User: An exposed phenylalanine on a strand marks this site on the ThiamineS protein from Hippea. How does the starting minibinder meet it?

Target: MVKISFYTLFRLDLGIKDITLEIDKEISLEKLLLLAERKIGKKFTYKLIENGKLLNTAIVLVNGKNVHHLEGLKTLIKNGDKIDLFPPGGGG

Starting binder: LRYLLIELIRLSAPVPSEDARRLRRAARRVLRSGRYTERALRRIYRLAYRVARKTGDEEIAAVAQAFKEALKMQPGMTGLEEIEAEEDAAQ

Folding the sequences together gives this model.
């Protein structure tokens, strides 16, 4: 199970604290986020991604580490990982 | 930074420690005044880091880390790793 938690404006606007997803194999962060949209039934990735790149002011943590210091949207996610999402504007 | 401060207040509200009370007070002061000074922000980070460490609360830890990342985007904001080292040593 992968746990995805929504903070600040995501939590308020989506009305969701967190969700869990089961994945069959390691997938990219980008694919994981698209699966999350399908489960929620609401779009949110447009607040994180522009022109195929994660926005510099978006903060996405994988196991406590900012993905800007990893592989960004290509960061591989596996079962057991924890994802924390902070949209731009919500962080200041 | 505003919404991260609101999250720190919300998540620390059930924590019965003096550090958590000081964290909420410091965060509320910044929100009310609108004055996001480096000194005030570093104090808030120090308190958030300390509370997260002492409680083991994963949500507080996540918001504290996001707060650190947001602060690092501001020109001239330094000393955050030094705060962590000081808190780790103080145990």
């Amino acid at each position: 199970m992968v746990k995805i938690s929504f903070y600040t404006l995501f939590r308020l606007d989506l009305g969701i604290k967190d969700i869990t997803l089961e994945i069959d194999k390691e997938i990219s962060l980008e694919k994981l986020l698209l699966l999350a949209e399908r489960k929620i039934g609401k779009k949110f990735t447009y607040k994180l991604i522009e022109n195929g790149k994660l926005l510099n002011t978006a903060i996405v943590l994988v196991n406590g580490k900012n993905v800007h210091h990893l592989e960004g949207l290509k960061t591989l996610i596996k079962n057991g990982d924890k994802i924390d999402l902070f949209p731009p504007g919500g962080g200041g | 930074l505003r919404y991260l401060l609101i999250e720190l207040i919300r998540l620390s509200a059930p924590v019965p420690s003096e550090d958590a009370r000081r964290l909420r007070r410091a965060a509320r002061r910044v929100l009310r005044s609108g004055r996001y000074t480096e000194r005030a922000l570093r104090r808030i980070y120090r308190l958030a880091y300390r509370v997260a460490r002492k409680t083991g609360d994963e949500e507080i830890a996540a918001v504290a880390q996001a707060f650190k990342e947001a602060l690092k985007m501001q020109p001239g904001m330094t000393g955050l790793e030094e705060i962590e080292a000081e808190e780790d040593a103080a145990q």

Advisor: That residue is the target's Phe86, met by Leu4 from binder helix 1 and by Val63 and Ala66 from helix 4. The first of these helices also reaches the target's Thr8, Arg11 and glycine-rich tail, while the other crosses its strands. All structures and outcomes here are computed, with nothing measured in a lab. Each step mutates the best binder so far, called the template.

User: Tell me if R10Y with A62M compromises binding.

Advisor: Yes, predicted binding is badly compromised. Binder Tyr10 removes a positive charge beside target Arg11 but hardly reaches that residue. Binder Ala62 rests on target Tyr7 and Asp84, whereas methionine trades Tyr7 for Gly64. Helix 1 also loses contacts, and neither mutation can be blamed alone.

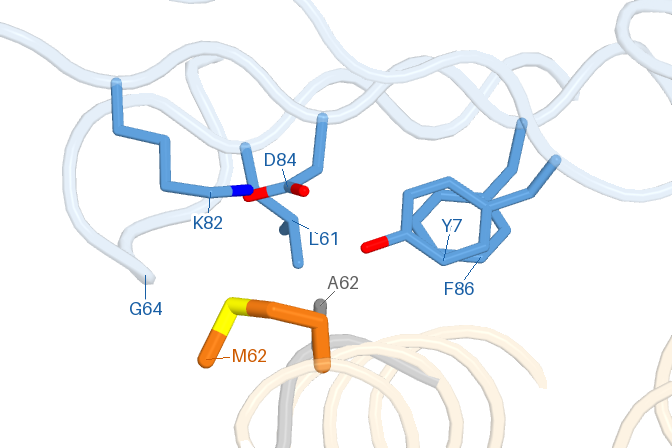
A62M near target Tyr7, Gly64 and Asp84, with the old side chain gray, the new one orange and target residues blue. In every panel, a dashed line is a polar contact in that particular model; the description keeps to bonds found in a majority of the models.

User: Is A66K expected to enhance or reduce affinity?

Advisor: It is expected to reduce it greatly. Binder Ala66 lies against target Ile59 and Phe86, and with lysine no reliable placement emerges. A long, charged side chain probably cannot fit this hydrophobic spot.

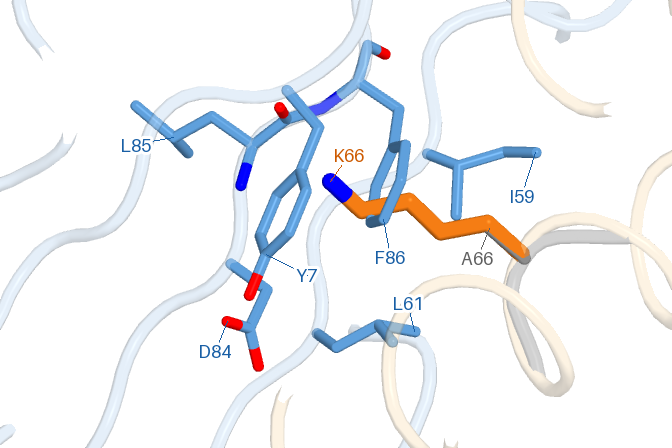
A66K laid onto the earlier design's pose, near target Ile59 and Phe86.

User: Does E7D with M73T cost us any binding?

Advisor: Yes, the predicted loss is large. The shorter binder Asp7 keeps glutamate's hydrogen bond to the target's Thr8 backbone but loses the salt bridge to Arg11. In helix 4, Thr73 gives up methionine's packing against target Thr57 and Ile59. Either loss of reach could matter.

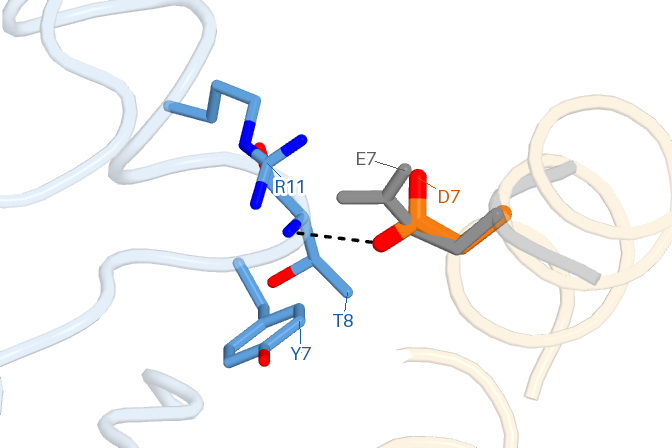
E7D beside target Tyr7, Thr8 and Arg11.

User: Does the L4N variant hold the target more tightly?

Advisor: Seemingly not; its modelled grip loosens sharply. Binder Leu4 nestles among target Thr8, Phe86 and Gly91, with a backbone hydrogen bond to Gly90. Asparagine only grazes Thr8 and Phe86, suggesting that a polar amide cannot replace this hydrophobic packing.

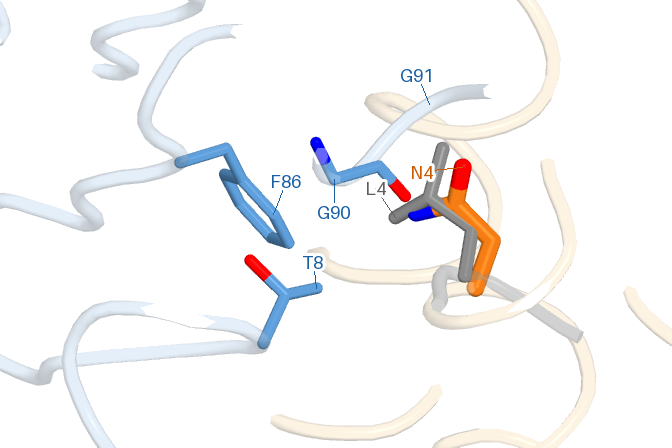
L4N among target Thr8, Phe86, Gly90 and Gly91.

User: Tell me if A62R with A70G compromises binding.

Advisor: Yes, severely, the prediction says. Binder Ala62 sits on target Tyr7 and Asp84, and Ala70 skims Ile59 and Gly91, but the variant has no dependable pose to compare. Arginine may crowd the interface, or glycine may destabilize helix 4.

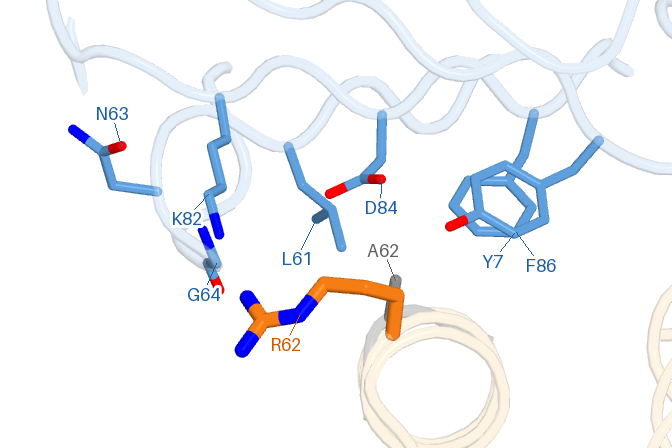
A62R near target Tyr7, Asp84 and Phe86.

User: Should we expect Y3D to raise or lower affinity?

Advisor: It is expected to lower it. In helix 1, Tyr3 covers target Thr8, Leu9 and Gly90. Aspartate keeps Thr8 and hydrogen-bonds to the Gly90 backbone, but leaves Leu9, while binder Leu4 slips off target Thr8 and Gly91. A negative charge may suit this spot poorly.

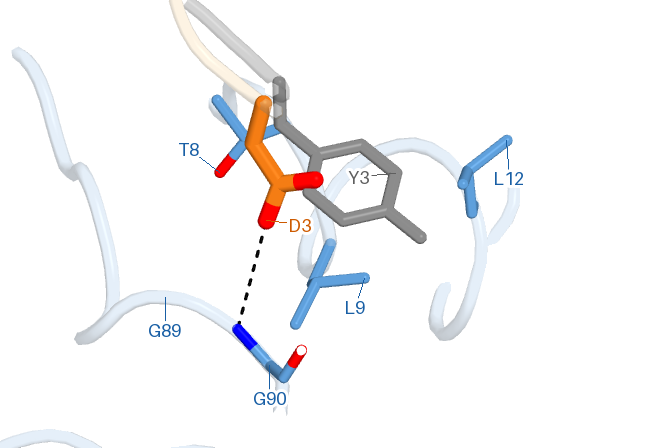
Y3D beside target Thr8, Leu9 and Gly90.

User: Does E7G cost us anything?

Advisor: Yes, much predicted binding is lost. Glycine drops binder Glu7's links to target Thr8 and Arg11, and binder Leu4 and Arg10 lose contacts too, although Glu59 gains one with target Tyr7. Glycine's flexibility may also unsettle helix 1.

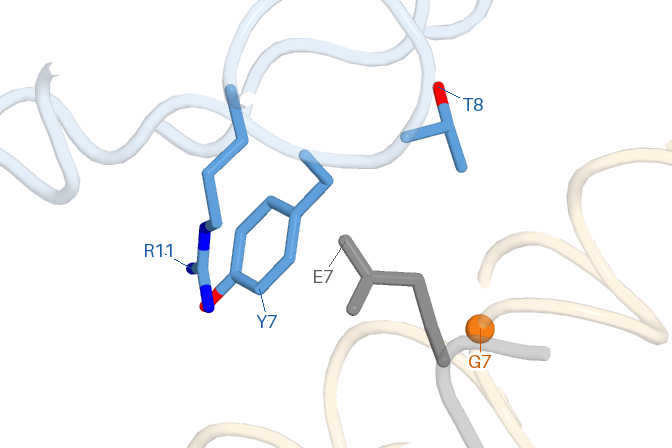
E7G near target Tyr7, Thr8 and Arg11.

User: Does the L1T variant hold on more tightly?

Advisor: Seemingly not; its predicted grip stays similar, and the template is unchanged. At the binder's N-terminal loop, threonine keeps the backbone hydrogen bond to target Gly91 but sheds leucine's packing against Gly91 and Gly92, which appears dispensable.

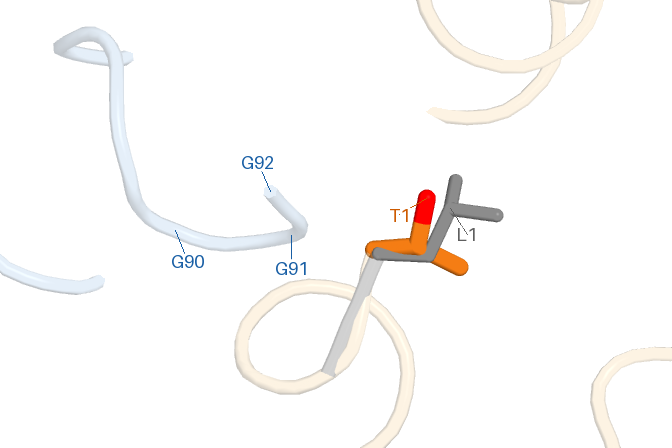
L1T beside target Gly90, Gly91 and Gly92.

User: Tell me if L1S with Y3L compromises binding.

Advisor: It doesn't; predicted binding strengthens, and this becomes the template. Binder Ser1 lets go of the target's tail, while Leu3 touches target Thr8, Leu9 and Gly90 as tyrosine does. Binder Leu4 loses its Thr8 contact. These contacts don't explain the gain, and neither mutation earns the credit alone.

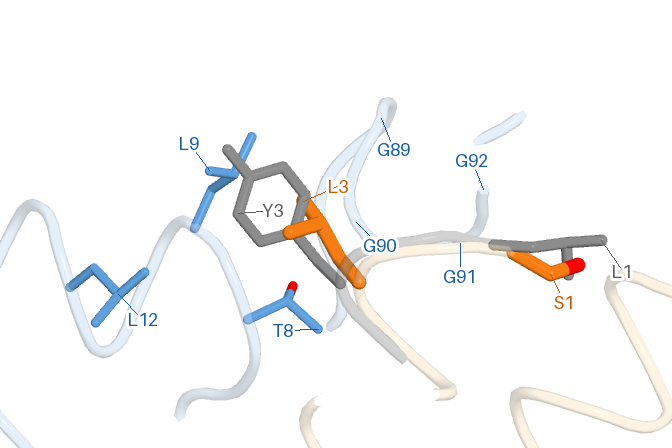
Y3L and L1S near target Thr8, Leu9, Gly90 and Gly91.

User: Is A66L expected to be affinity-enhancing or affinity-reducing?

Advisor: Expected to be strongly reducing. The fit of binder Ala66 against target Ile59 and Phe86 gives way to an uncertain pose. Since hydrophobic leucine fares like lysine, size is the likely problem.

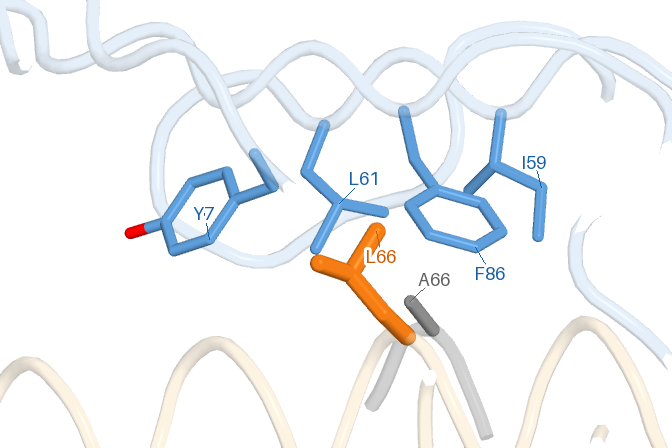
A66L near target Ile59, Leu61 and Phe86.

User: Does E7A cost us any binding?

Advisor: No cost; predicted binding holds, though the template keeps Glu7. Alanine loses the hydrogen bond and packing with target Thr8, but binder Glu59 picks up target Tyr7 and a salt bridge to Arg11, perhaps compensating. Alanine also favors a helix more than glycine does, and in this template Glu7 already lacks its salt bridge, leaving less to lose.

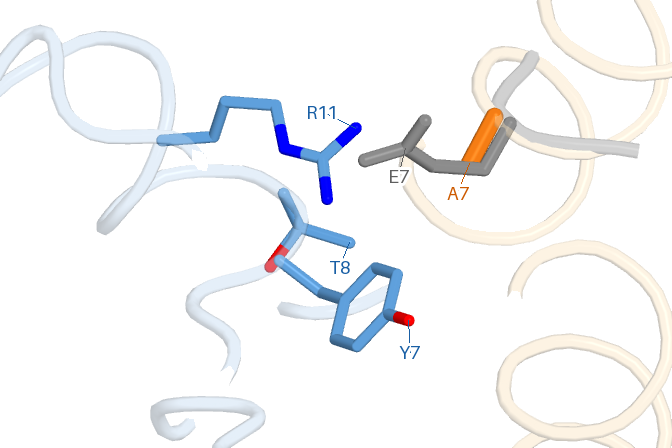
E7A beside target Tyr7, Thr8 and Arg11.

User: Does the E7F variant grip the target more tightly?

Advisor: Seemingly yes; predicted binding improves, making this the new template. Where glutamate engages only target Thr8, binder Phe7 lies against Tyr7, Thr8 and Arg11. Binder Leu4 regains Thr8, Glu59 reaches target Tyr7 and Arg11, and binder Arg10 no longer sits by that like charge. The broad ring plausibly covers this surface better.

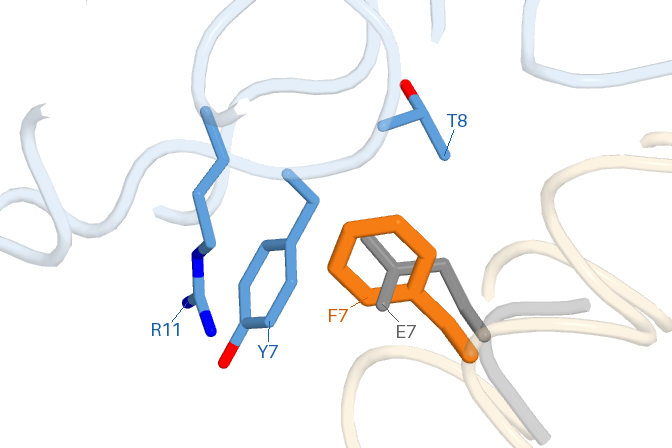
E7F near target Tyr7, Thr8 and Arg11.

User: Tell me if F7I with V63T compromises binding.

Advisor: Yes, computed binding falls steeply. Binder Ile7 keeps only target Thr8, and polar Thr63 merely brushes target Tyr7 and Phe86, where valine sits snugly. Other packing thins too, despite a new hydrogen bond from binder Glu69 to target His69. Both mutations withdraw from Tyr7, so either could be responsible.

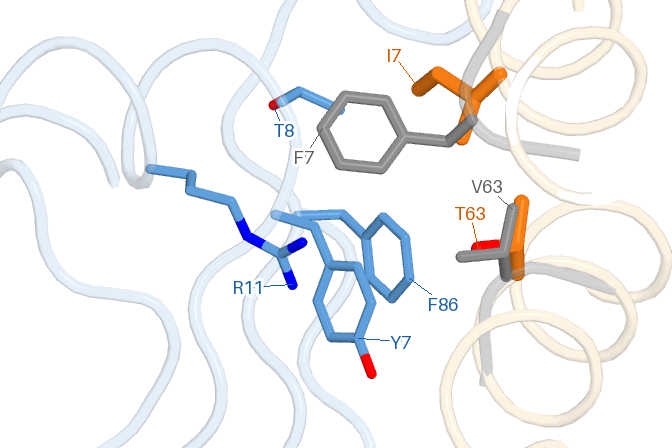
F7I and V63T with target Tyr7, Thr8, Arg11 and Phe86.

User: Is A62G expected to enhance or reduce affinity?

Advisor: Expected to reduce it greatly. Without its methyl group, binder residue 62 leaves target Tyr7 and only skims Leu61, Asp84 and Phe86. Farther along, binder Met73 loses target Thr57 and Ile59. Alanine probably supplies both a close fit and helix stability.

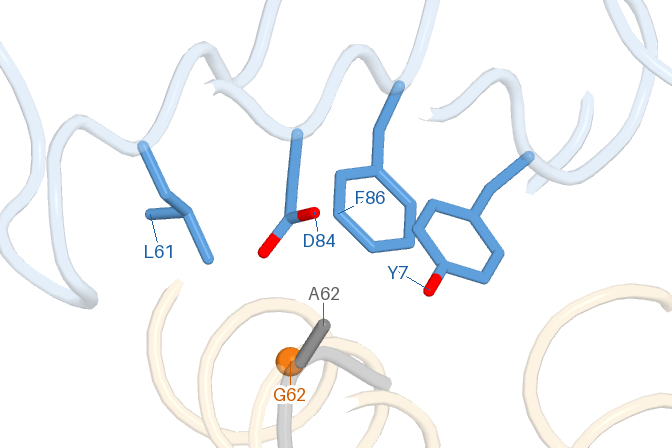
A62G near target Tyr7, Leu61, Asp84 and Phe86.

User: Does L3N cost us anything?

Advisor: No, modelled binding holds about level, and Leu3 stays in the template. Asparagine loses target Leu9, keeps Thr8 and Gly90, and hydrogen-bonds to the Gly89 backbone. This hints that aspartate's trouble here is charge rather than polarity, though the templates differ.

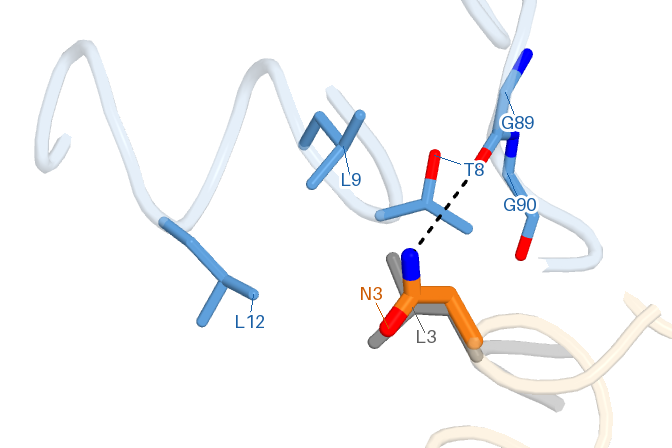
L3N beside target Thr8, Leu9, Gly89 and Gly90.

User: Does the F7D variant hold on more tightly?

Advisor: Seemingly not; its predicted grip is far looser. Aspartate gives up the ring's contacts with target Tyr7 and Arg11 and scarcely meets Thr8. Binder Leu3 and Leu4 lose packing as well. Like glycine, aspartate is a poor helix former, which may compound the loss.

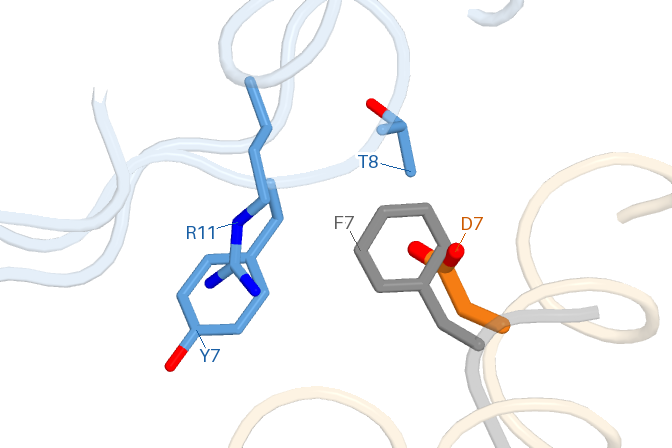
F7D near target Tyr7, Thr8 and Arg11.

User: Tell me if E59A with A70E compromises binding.

Advisor: Yes, predicted binding suffers heavily, and the pose changes. Binder Ala59 touches target Tyr7 and Phe86 but cannot keep glutamate's salt bridges to Arg11 and Lys17. Binder Glu70 hydrogen-bonds to target His69, whereas alanine lightly meets Ile59 and the tail. Either helix 4 mutation could drive the shift.

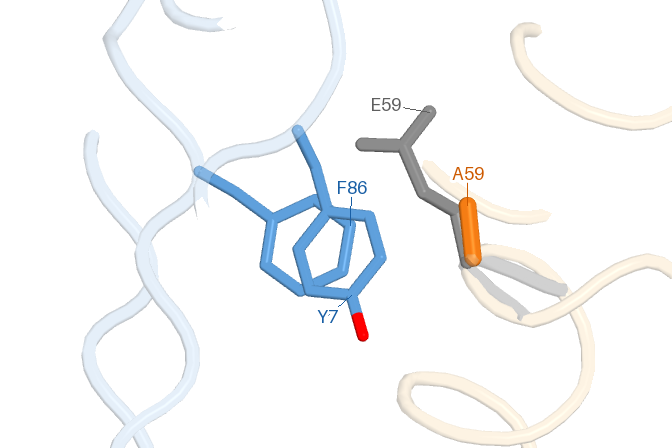
E59A near target Tyr7 and Phe86, with the old binder laid onto the new pose.

User: Which design is best overall?

Advisor: The one carrying L1S, Y3L and E7F, which has a confidently modelled interface and is predicted to bind better than the start.

Final binder: SRLLLIFLIRLSAPVPSEDARRLRRAARRVLRSGRYTERALRRIYRLAYRVARKTGDEEIAAVAQAFKEALKMQPGMTGLEEIEAEEDAAQ

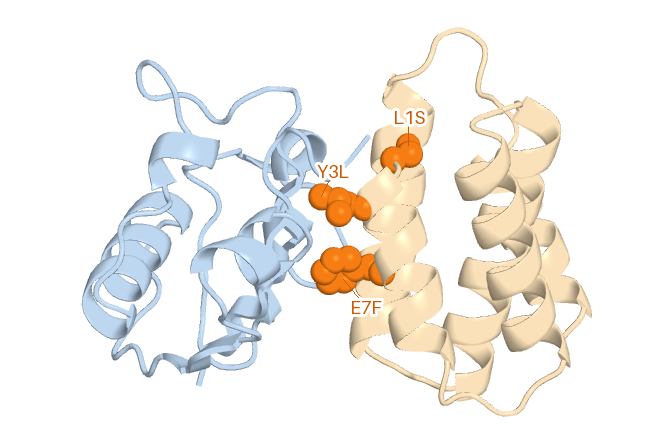
The final complex, with the target pale blue, the binder pale orange and side chains that differ from the start as orange spheres.

User: What does this target want from a binder?

Advisor: On binder helix 1, the predictions favor hydrophobic Leu4 against target Phe86 and aromatic Phe7 across target Tyr7, Thr8 and Arg11. Position 3 accepts leucine or neutral asparagine, and position 1 seems to need no large side chain.

On helix 4, they favor alanine at 62 and 66, close against the target's strands. On weaker evidence from paired mutations, they also favor keeping nonpolar Val63 and Met73, a small residue at 70, and acidic Glu59 facing target Arg11 and Lys17.

They argue against bulk at binder position 66 and probably 62, glycine at 7 or 62, aspartate at 3 or 7, and asparagine at 4.